This site on a DUF559 domain-containing protein from Sphingomonadales poses a mixed chemical problem. Helices and a strand present nonpolar side chains among acidic and basic ones, so a binder has to cover the greasy surface without leaving buried polar groups short of partners. The binder is a nanobody, examined as a ranked series of variants. Every structure here is a computed model and every outcome a prediction, with nothing measured.

Target sequence: MARRLRRDMTDAERRMWTLLRENFPEARFRRQVPLLQYIADFASHRVRLVIEVDGSQHDVQVDAARTAAIEGQGYRVIRFTNYDVLTAEEGVFMVIDSAIRDAHPHPTLLHQGGGH

Starting nanobody: EVQLVESGGGLVKPGGSLRLSCAASGFTLILYAMAWFRQAPGKEREFVSAIRFGGETYYADSVKGRFTISRDNAKNSLYLQMNSLRAEDTAVYYCARGQPFIDVEKPNDYYYWGQGTLVTVSS

The predicted pose of the binder on its target:
């Protein structure tokens, strides 16, 4: 039986969604977010972070092109397998937590060329 | 823009040592899997060493005990300390970035690559 890609979440995607909402509510992650020609599994516009769970793209070259395109829009892309999410959730949390804490601060003057 | 720039290659006698550096820009190095690969003339690119998010390290059997991978968060840099060098270690060495939980030994799982730095081990 074929699954509808946009409407159905896998068990791993459901686990990830719960993790994001419970642990990072201020990042305001959304699910199945359109970015360019792609649908990101999860994205936070606030911290400019995209999280993909296994089942997006299988070909490494296609994954690389997708990642580069989305990163070109100012997002970081981090990808986990279903196995990682289902069996190593603490490691997944630590990566996401580190990425959120590494999110660029909002210093108006420094990011506009160092002048003032 | 993501960039990886290798340096530290050169000519060294067998038994000698070199330290390779990879300066990363456009991303935070410790959030990803980082690896060294090498390619000798006429051969395919082969795995040398990797370090994952969280610090776990991996080595090809041919370099275990002689090479040490490390990183410096403050300098956003990856290193490869190469000791007891042999003629068979002669190659162009490449730095690569992949997602945190990839199969670290598969070159096709890495998206970004540096230009390479040449290491020559010769008498």
């Amino acid at each position: 039986m074929a699954r509808r890609l946009r409407r159905d979440m896998t068990d791993a995607e459901r686990r990830m969604w719960t993790l994001l909402r419970e642990n990072f509510p201020e990042a305001r992650f959304r699910r199945q977010v359109p970015l360019l020609q792609y649908i990101a599994d999860f994205a936070s516009h606030r911290v400019r972070l995209v999280i993909e769970v296994d089942g997006s793209q299988h070909d490494v070259q296609v994954d690389a092109a997708r990642t580069a395109a989305i990163e070109g829009q100012g997002y970081r892309v981090i990808r986990f397998t279903n196995y990682d999410v289902l069996t190593a959730e603490e490691g997944v949390f630590m990566v996401i937590d580190s990425a959120i804490r590494d999110a660029h601060p909002h210093p108006t003057l420094l990011h506009q060329g160092g002048g003032h | 823009e993501v960039q990886l720039v290798e340096s530290g290659g050169g000519l060294v006698k067998p038994g000698g040592s070199l330290r390779l550096s990879c300066a990363a820009s456009g991303f935070t190095l410790i959030l990803y899997a980082m690896a060294w690969f090498r390619q000798a003339p006429g051969k395919e690119r082969e795995f040398v060493s990797a370090i994952r998010f969280g610090g776990e390290t991996y080595y090809a059997d041919s370099v275990k005990g002689r090479f040490t991978i490390s990183r410096d968060n403050a300098k956003n840099s990856l290193y490869l300390q190469m000791n007891s060098l042999r003629a068979e270690d002669t190659a162009v060495y490449y730095c690569a970035r992949g997602q945190p939980f990839i199969d670290v030994e598969k070159p096709n799982d890495y998206y970004y690559w540096g230009q390479g730095t040449l290491v020559t081990v010769s008498s």

Numbering runs sequentially along each chain and follows no antibody scheme.

The first design changes Tyr111 to His in CDR3, and predicted affinity increases. The tyrosine rests against target Ala64 and Thr67 and hydrogen bonds to target Arg79, whereas histidine keeps only Ala64. Elsewhere, binder Leu31 gains contact with target Arg76. The smaller ring may let the nanobody settle more comfortably, though the local contacts alone do not explain the gain. His111 is carried forward.

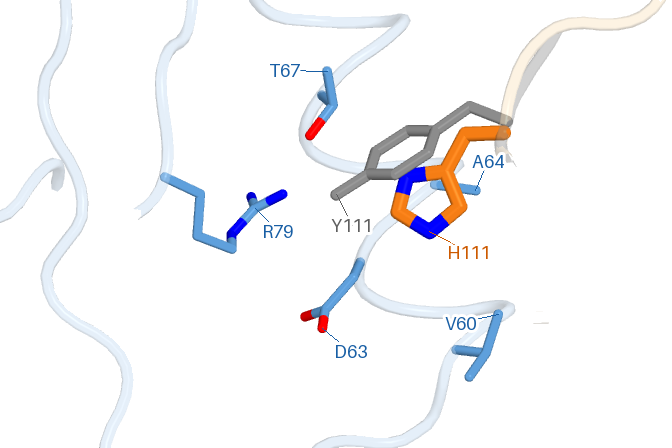
Tyr111 to His, with the old side chain in gray, the new one in orange, and target residues including Ala64, Thr67 and Arg79 in blue. Throughout, dashed lines are the polar contacts of just the one model drawn; some don't hold up in repeat predictions, and the text doesn't count them.

Arg97 to Ala and Asn108 to Pro, both in CDR3, make predicted binding far weaker than in the best design so far. No reliable complex emerges. Alanine cannot keep the arginine's salt bridge to target Glu71, and proline restricts the backbone at a position that only grazes target Val60. Either could be responsible.

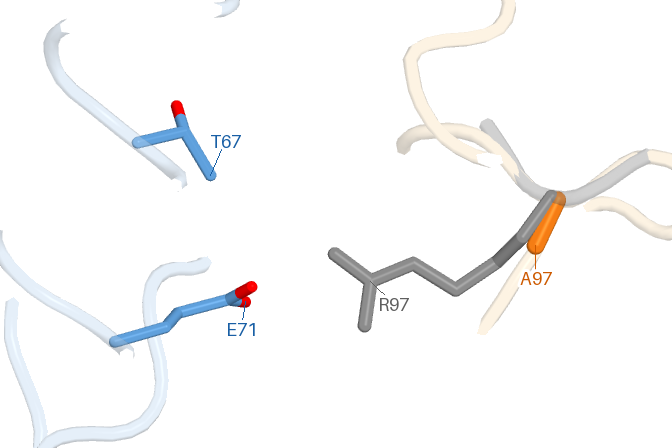
Arg97 to Ala near target Thr67 and Glu71, with the variant laid onto the earlier pose.

Leu31 to Pro in CDR1, combined with Gln99 to Asp in CDR3, is predicted to destabilize the complex severely, leaving the binder's placement uncertain. The leucine lies against target Arg76, Ser98 and Ala99. The glutamine lies along target Ile78 and Arg79 and hydrogen bonds to the strand backbone at Val77 and Arg79. Proline may distort CDR1, while aspartate is shorter than glutamine and cannot donate a side-chain hydrogen bond.

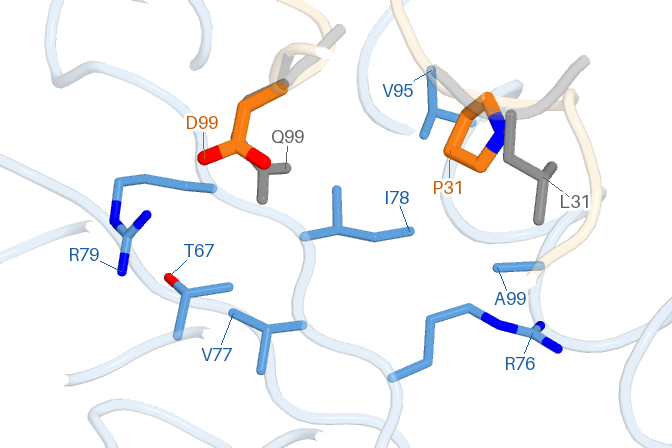
Leu31 to Pro and Gln99 to Asp, overlaid on the earlier pose beside target Arg76, Val77, Ile78, Arg79 and Ala99.

With Phe53 to Ile in CDR2 and Gln99 to Tyr, predicted affinity decreases sharply. The phenylalanine covers Met94, Val95 and Ser98 on a target helix, a patch that the smaller, branched isoleucine may cover poorly. Tyrosine puts a bulky ring where a slender amide meets the target strand. The variant has no dependable pose, and the two effects cannot be separated.

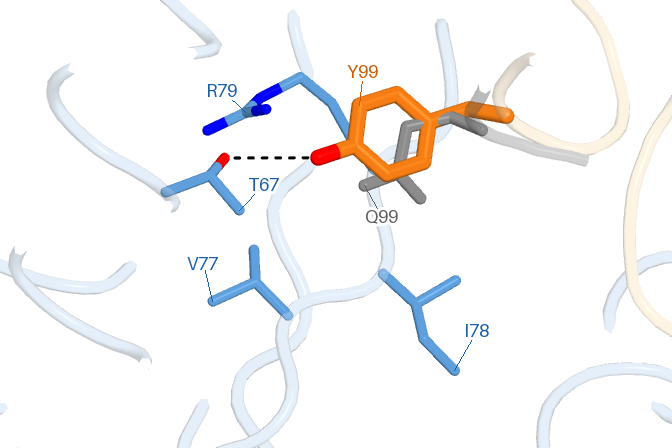
Gln99 to Tyr, with target Thr67, Val77, Ile78 and Arg79.

The design carrying Thr28 to Lys in CDR1 and Arg97 to His is inferior by the score. The threonine's hydrogen bond to target Asp102 and the arginine's salt bridge to target Glu71 disappear, and the nanobody docks differently. Lys28 now lies on target Phe80 and makes a backbone hydrogen bond to target Asp84, while His97 touches and hydrogen bonds to target Tyr83. These contacts apparently fail to compensate for the original arrangement.

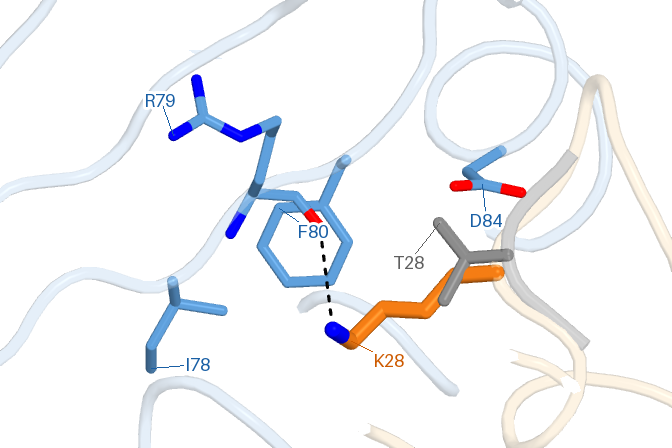
Thr28 to Lys near target Phe80 and Asp84, with the old binder laid onto the new pose.

Pairing Thr28 to Asp with Gln99 to Asp is predicted to impair binding greatly, and no convincing binding mode remains. Asp28 would bring a negative charge next to target Asp102, and Asp99 again removes the amide that bonds to the strand. Both are plausible liabilities, but neither is tested alone.

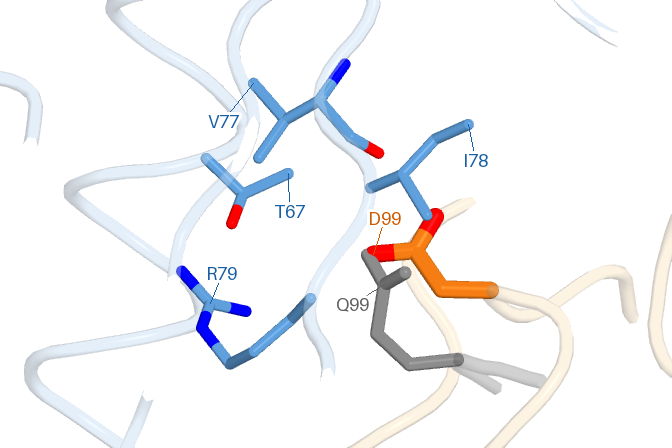
Gln99 to Asp beside target Thr67, Val77, Ile78 and Arg79.

When Gln99 to Asp comes with His111 to Asp, predicted binding is again far weaker, with no trustworthy pose. Binder position 111 loses the ring that sits on target Ala64 and gains an acid near target Asp63. Every design that replaces Gln99 fares very badly, which suggests that its backbone pairing matters, although each carries a second mutation.

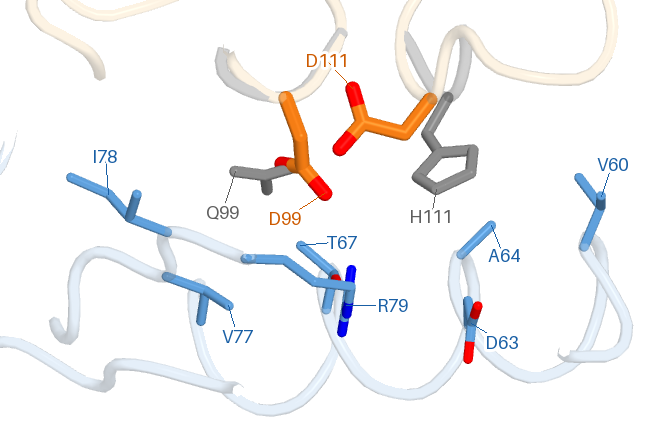
Gln99 to Asp and His111 to Asp, placed on the earlier pose with target Asp63, Ala64, Val77 and Arg79.

Asn108 to Glu on its own leaves predicted affinity essentially unchanged. Either side chain merely brushes target Val60, so the added charge probably stays in solvent at the rim of the interface. The best design so far keeps Asn108.

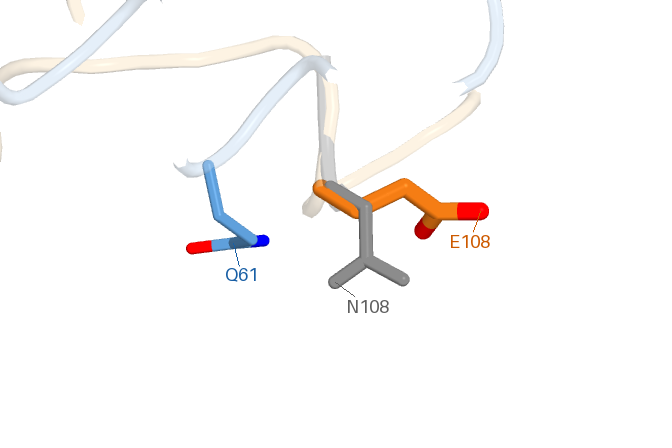
Asn108 to Glu, shown with target Gln61.

Phe101 to Trp and His111 to Phe, both in CDR3, are predicted to destabilize the complex markedly. Phe101 nestles among target Phe80, Asp84, Gly91, Val92 and Val95, a mostly nonpolar hollow that may be too tight for an indole. Phe111 removes the polar ring atoms beside target Ala64. The variant cannot be placed with confidence, so crowding remains a conjecture.

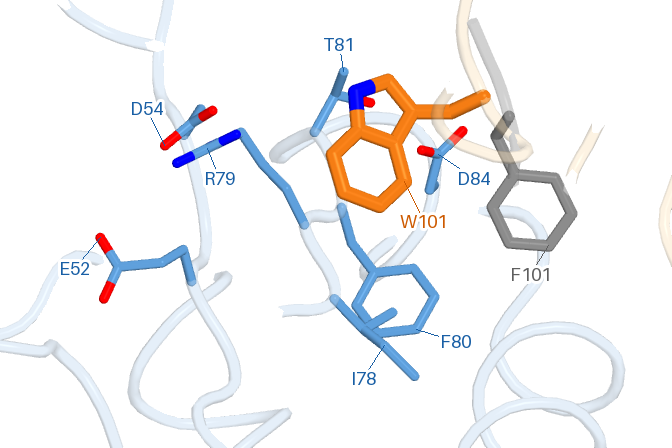
Phe101 to Trp, superimposed on the earlier pose near target Ile78, Phe80 and Asp84.

The single mutation Thr28 to Tyr produces a large decrease in predicted affinity. Threonine touches target Asp102 and hydrogen bonds to it, whereas the tyrosine variant finds no settled position. Tyrosine also has a hydroxyl, but holds it much farther out on a rigid ring, so the likely problem is size and geometry.

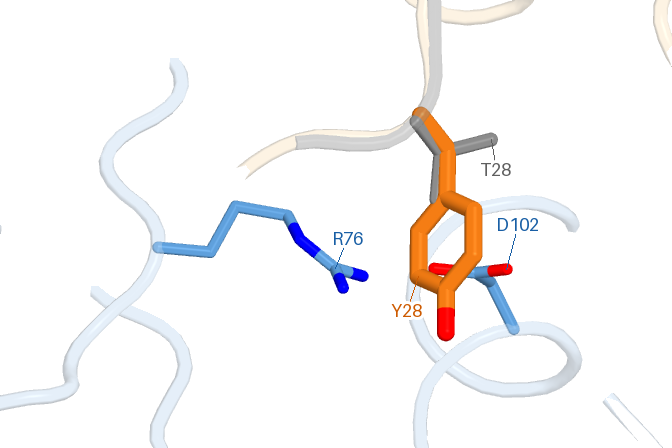
Tyr replacing Thr28, laid onto the earlier pose with target Arg76 and Asp102.

Leu31 to Ile together with Asn108 to Glu gives weaker predicted binding. Isoleucine keeps target Ser98 and Ala99 but loses Arg76, while Glu108 only skims target Val60 and Gln61. Since Glu108 alone is neutral, the altered branching at position 31 is the likelier cause in this particular background.

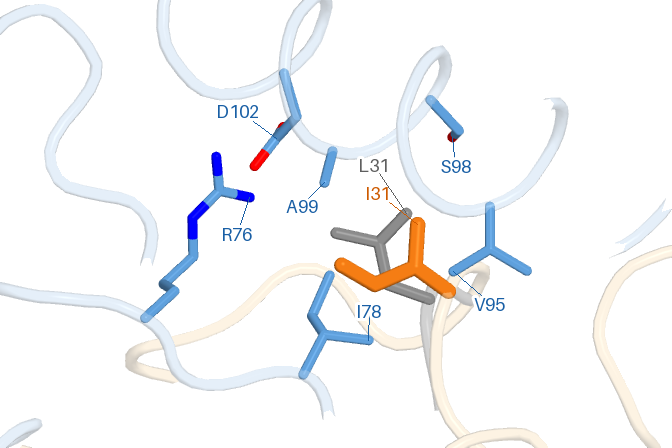
Leu31 to Ile among target Arg76, Ile78, Ser98 and Ala99.

Changing only Leu31 to Tyr makes a design that is far inferior by the score. Leucine fits between Arg76 on the target strand and Ser98 and Ala99 on the helix. Tyrosine yields no credible complex, plausibly because a long aromatic side chain with a polar tip does not suit that gap.

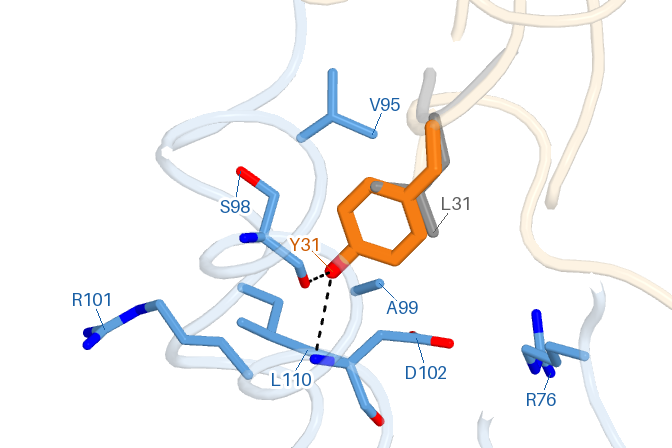
Leu31 to Tyr, with target Arg76, Val95, Ser98, Ala99 and Asp102.

Predicted affinity falls steeply with Tyr32 to Thr in CDR1 and Arg97 to Lys, and the pose becomes uncertain. Tyr32 hydrogen bonds to the backbone of target Val77, which threonine is probably too short to reach. Lysine preserves the charge facing target Glu71 but lacks arginine's broad, planar set of donors. Keeping that charge is not enough in this pair.

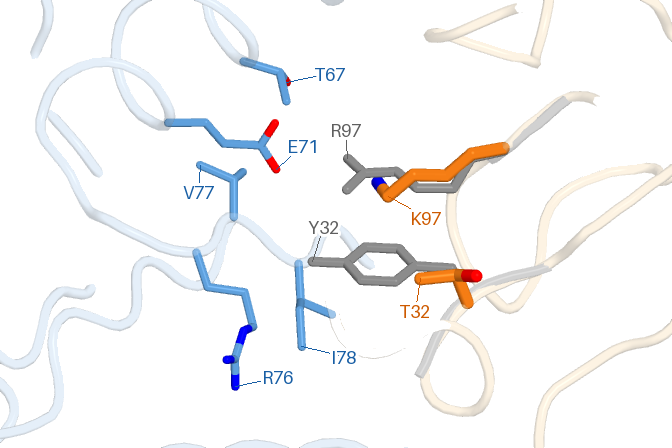
Tyr32 to Thr and Arg97 to Lys, overlaid on the earlier pose near target Glu71 and Val77.

Ile30 to Arg and Leu31 to Ile, neighbors in CDR1, are predicted to improve binding. Ile30 has no lasting contact with the target, whereas Arg30 forms a salt bridge with target Asp102, and binder Thr28 gives up its hydrogen bond to that same acid. Ile31 retains target Ser98 and Ala99 and trades Arg76 for the nonpolar Ile78. Because Ile31 also appears in an inferior design, the salt bridge is the more likely source of the gain, but Arg30 is not tested alone and the two may cooperate. Both join His111 in the best design so far.

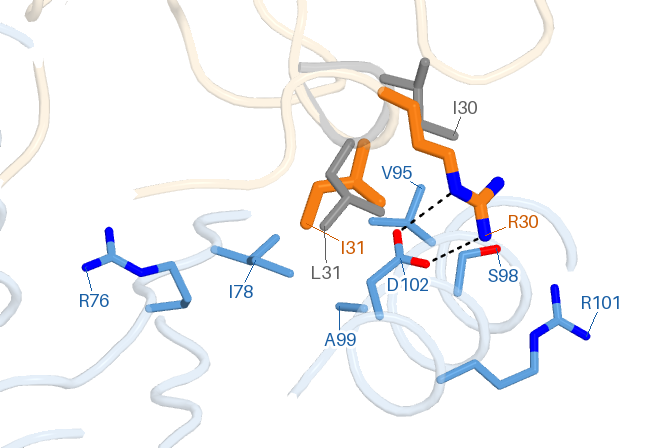
Ile30 to Arg and Leu31 to Ile, with target Arg76, Ile78, Ser98, Ala99 and Asp102.

With Asp103 to Glu and Asp109 to Leu in CDR3, predicted binding is stronger. Binder position 103 makes no persistent target contact before or after, and position 109 only grazes target Val60 in either form. The contacts do not explain this result, though an effect on loop shape or net charge is possible. Both mutations are carried forward.

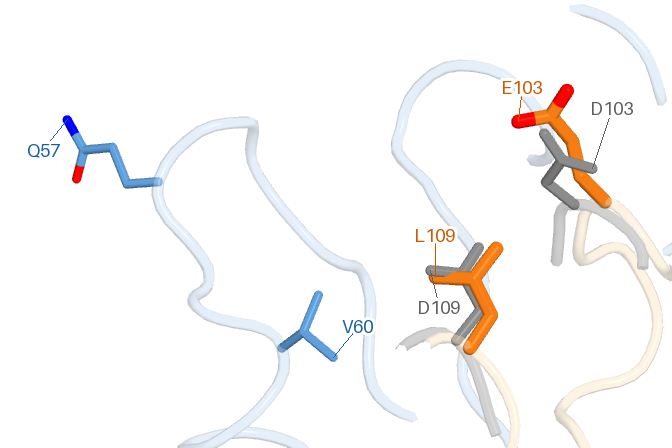
Asp103 to Glu and Asp109 to Leu, shown with target Gln57 and Val60.

Arg97 to Gly alone is predicted to impair binding severely. It removes the salt bridge to target Glu71, and the model no longer places the nanobody reliably. Glycine may also loosen the base of CDR3. This design isolates position 97, and it agrees with the losses seen when alanine, histidine or lysine sits there alongside another mutation.

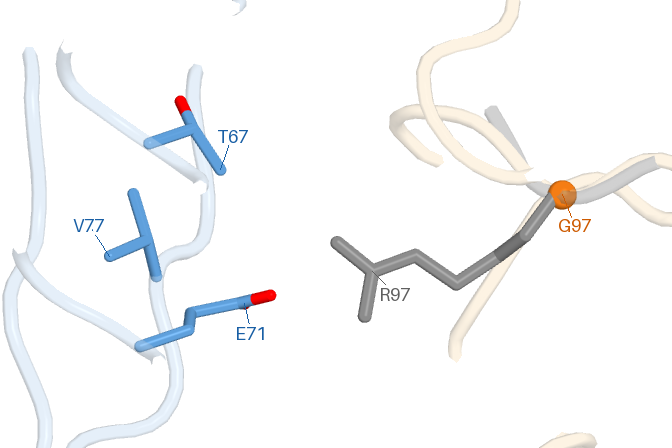
Arg97 to Gly, set onto the earlier pose beside target Thr67, Glu71 and Val77.

After Tyr32 to Arg, predicted affinity decreases greatly and no well-defined complex remains. In the best design so far, the tyrosine lies against target Ile78 as well as bonding to the backbone of Val77. Arginine can donate hydrogen bonds, but it gives up the aromatic ring and may be repelled by target Arg76.

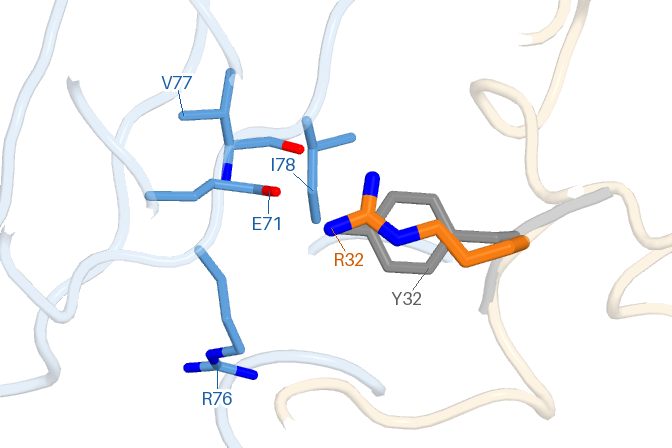
Tyr32 to Arg, laid onto the earlier pose with target Glu71, Arg76, Val77 and Ile78.

Arg97 to Gln with Tyr112 to Ile, both in CDR3, is predicted to destabilize the complex. The original residues both hold target Glu71, arginine through its salt bridge and tyrosine through a hydrogen bond and packing. Neither replacement makes a steady contact, and binder His111 also leaves target Asp63 and Ala64. Binder Tyr32 gains contact with target Arg76, and target Gln57 picks up a backbone hydrogen bond with binder Phe101 and packing from Ile102. These additions appear insufficient to offset the losses, and the pair is not kept.

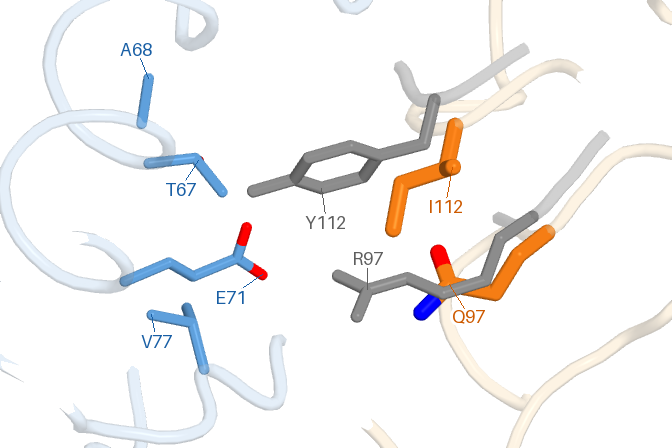
Arg97 to Gln and Tyr112 to Ile near target Thr67, Ala68 and Glu71.

The best design overall carries Ile30 to Arg, Leu31 to Ile, Asp103 to Glu, Asp109 to Leu and Tyr111 to His. Its predicted binding is far stronger than that of the starting nanobody, and its interface is modeled with confidence.

Final nanobody: EVQLVESGGGLVKPGGSLRLSCAASGFTLRIYAMAWFRQAPGKEREFVSAIRFGGETYYADSVKGRFTISRDNAKNSLYLQMNSLRAEDTAVYYCARGQPFIEVEKPNLYHYWGQGTLVTVSS

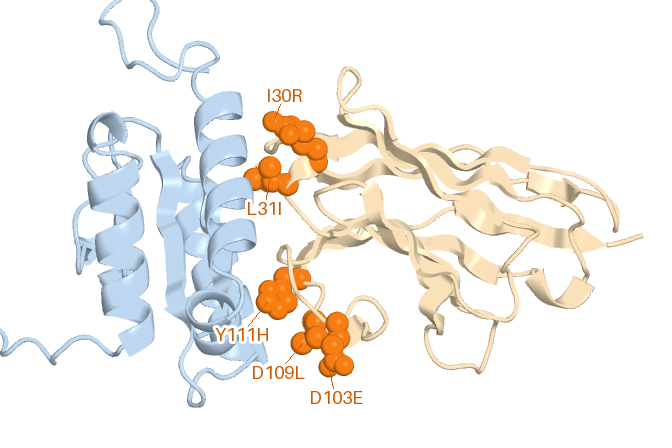
The whole final complex, with the target in pale blue, the binder in pale orange and the side chains that differ from the start as orange spheres.

The predictions favor a binder with a closely fitted nonpolar center. Binder Phe101 sits among target Phe80, Gly91, Val92 and Val95, Pro100 covers target Ile78 and Val95, and Phe53 covers target Met94, Val95 and Ser98, although no design tests these residues singly. Position 31 suits a medium aliphatic side chain, either leucine or, alongside Arg30, isoleucine. Along the target strand, the favored designs keep binder Tyr32 and Gln99, whose hydroxyl and amide can reach the backbone.

Around that center, the models favor partners for the target's acids: binder Arg97 and Tyr112 for Glu71, and Arg30 for Asp102, with the small Thr28 beside it. Histidine is preferred to tyrosine at binder position 111. Peripheral positions have more latitude, with glutamate tolerated at 108 and Glu103 and Leu109 favored as a pair. The predictions argue most directly against tyrosine at 28 or 31, arginine at 32 and loss of Arg97. On the evidence of paired mutations only, they also discourage replacing Gln99, enlarging Phe101, putting proline at 31 or 108, and placing acids next to the target's own.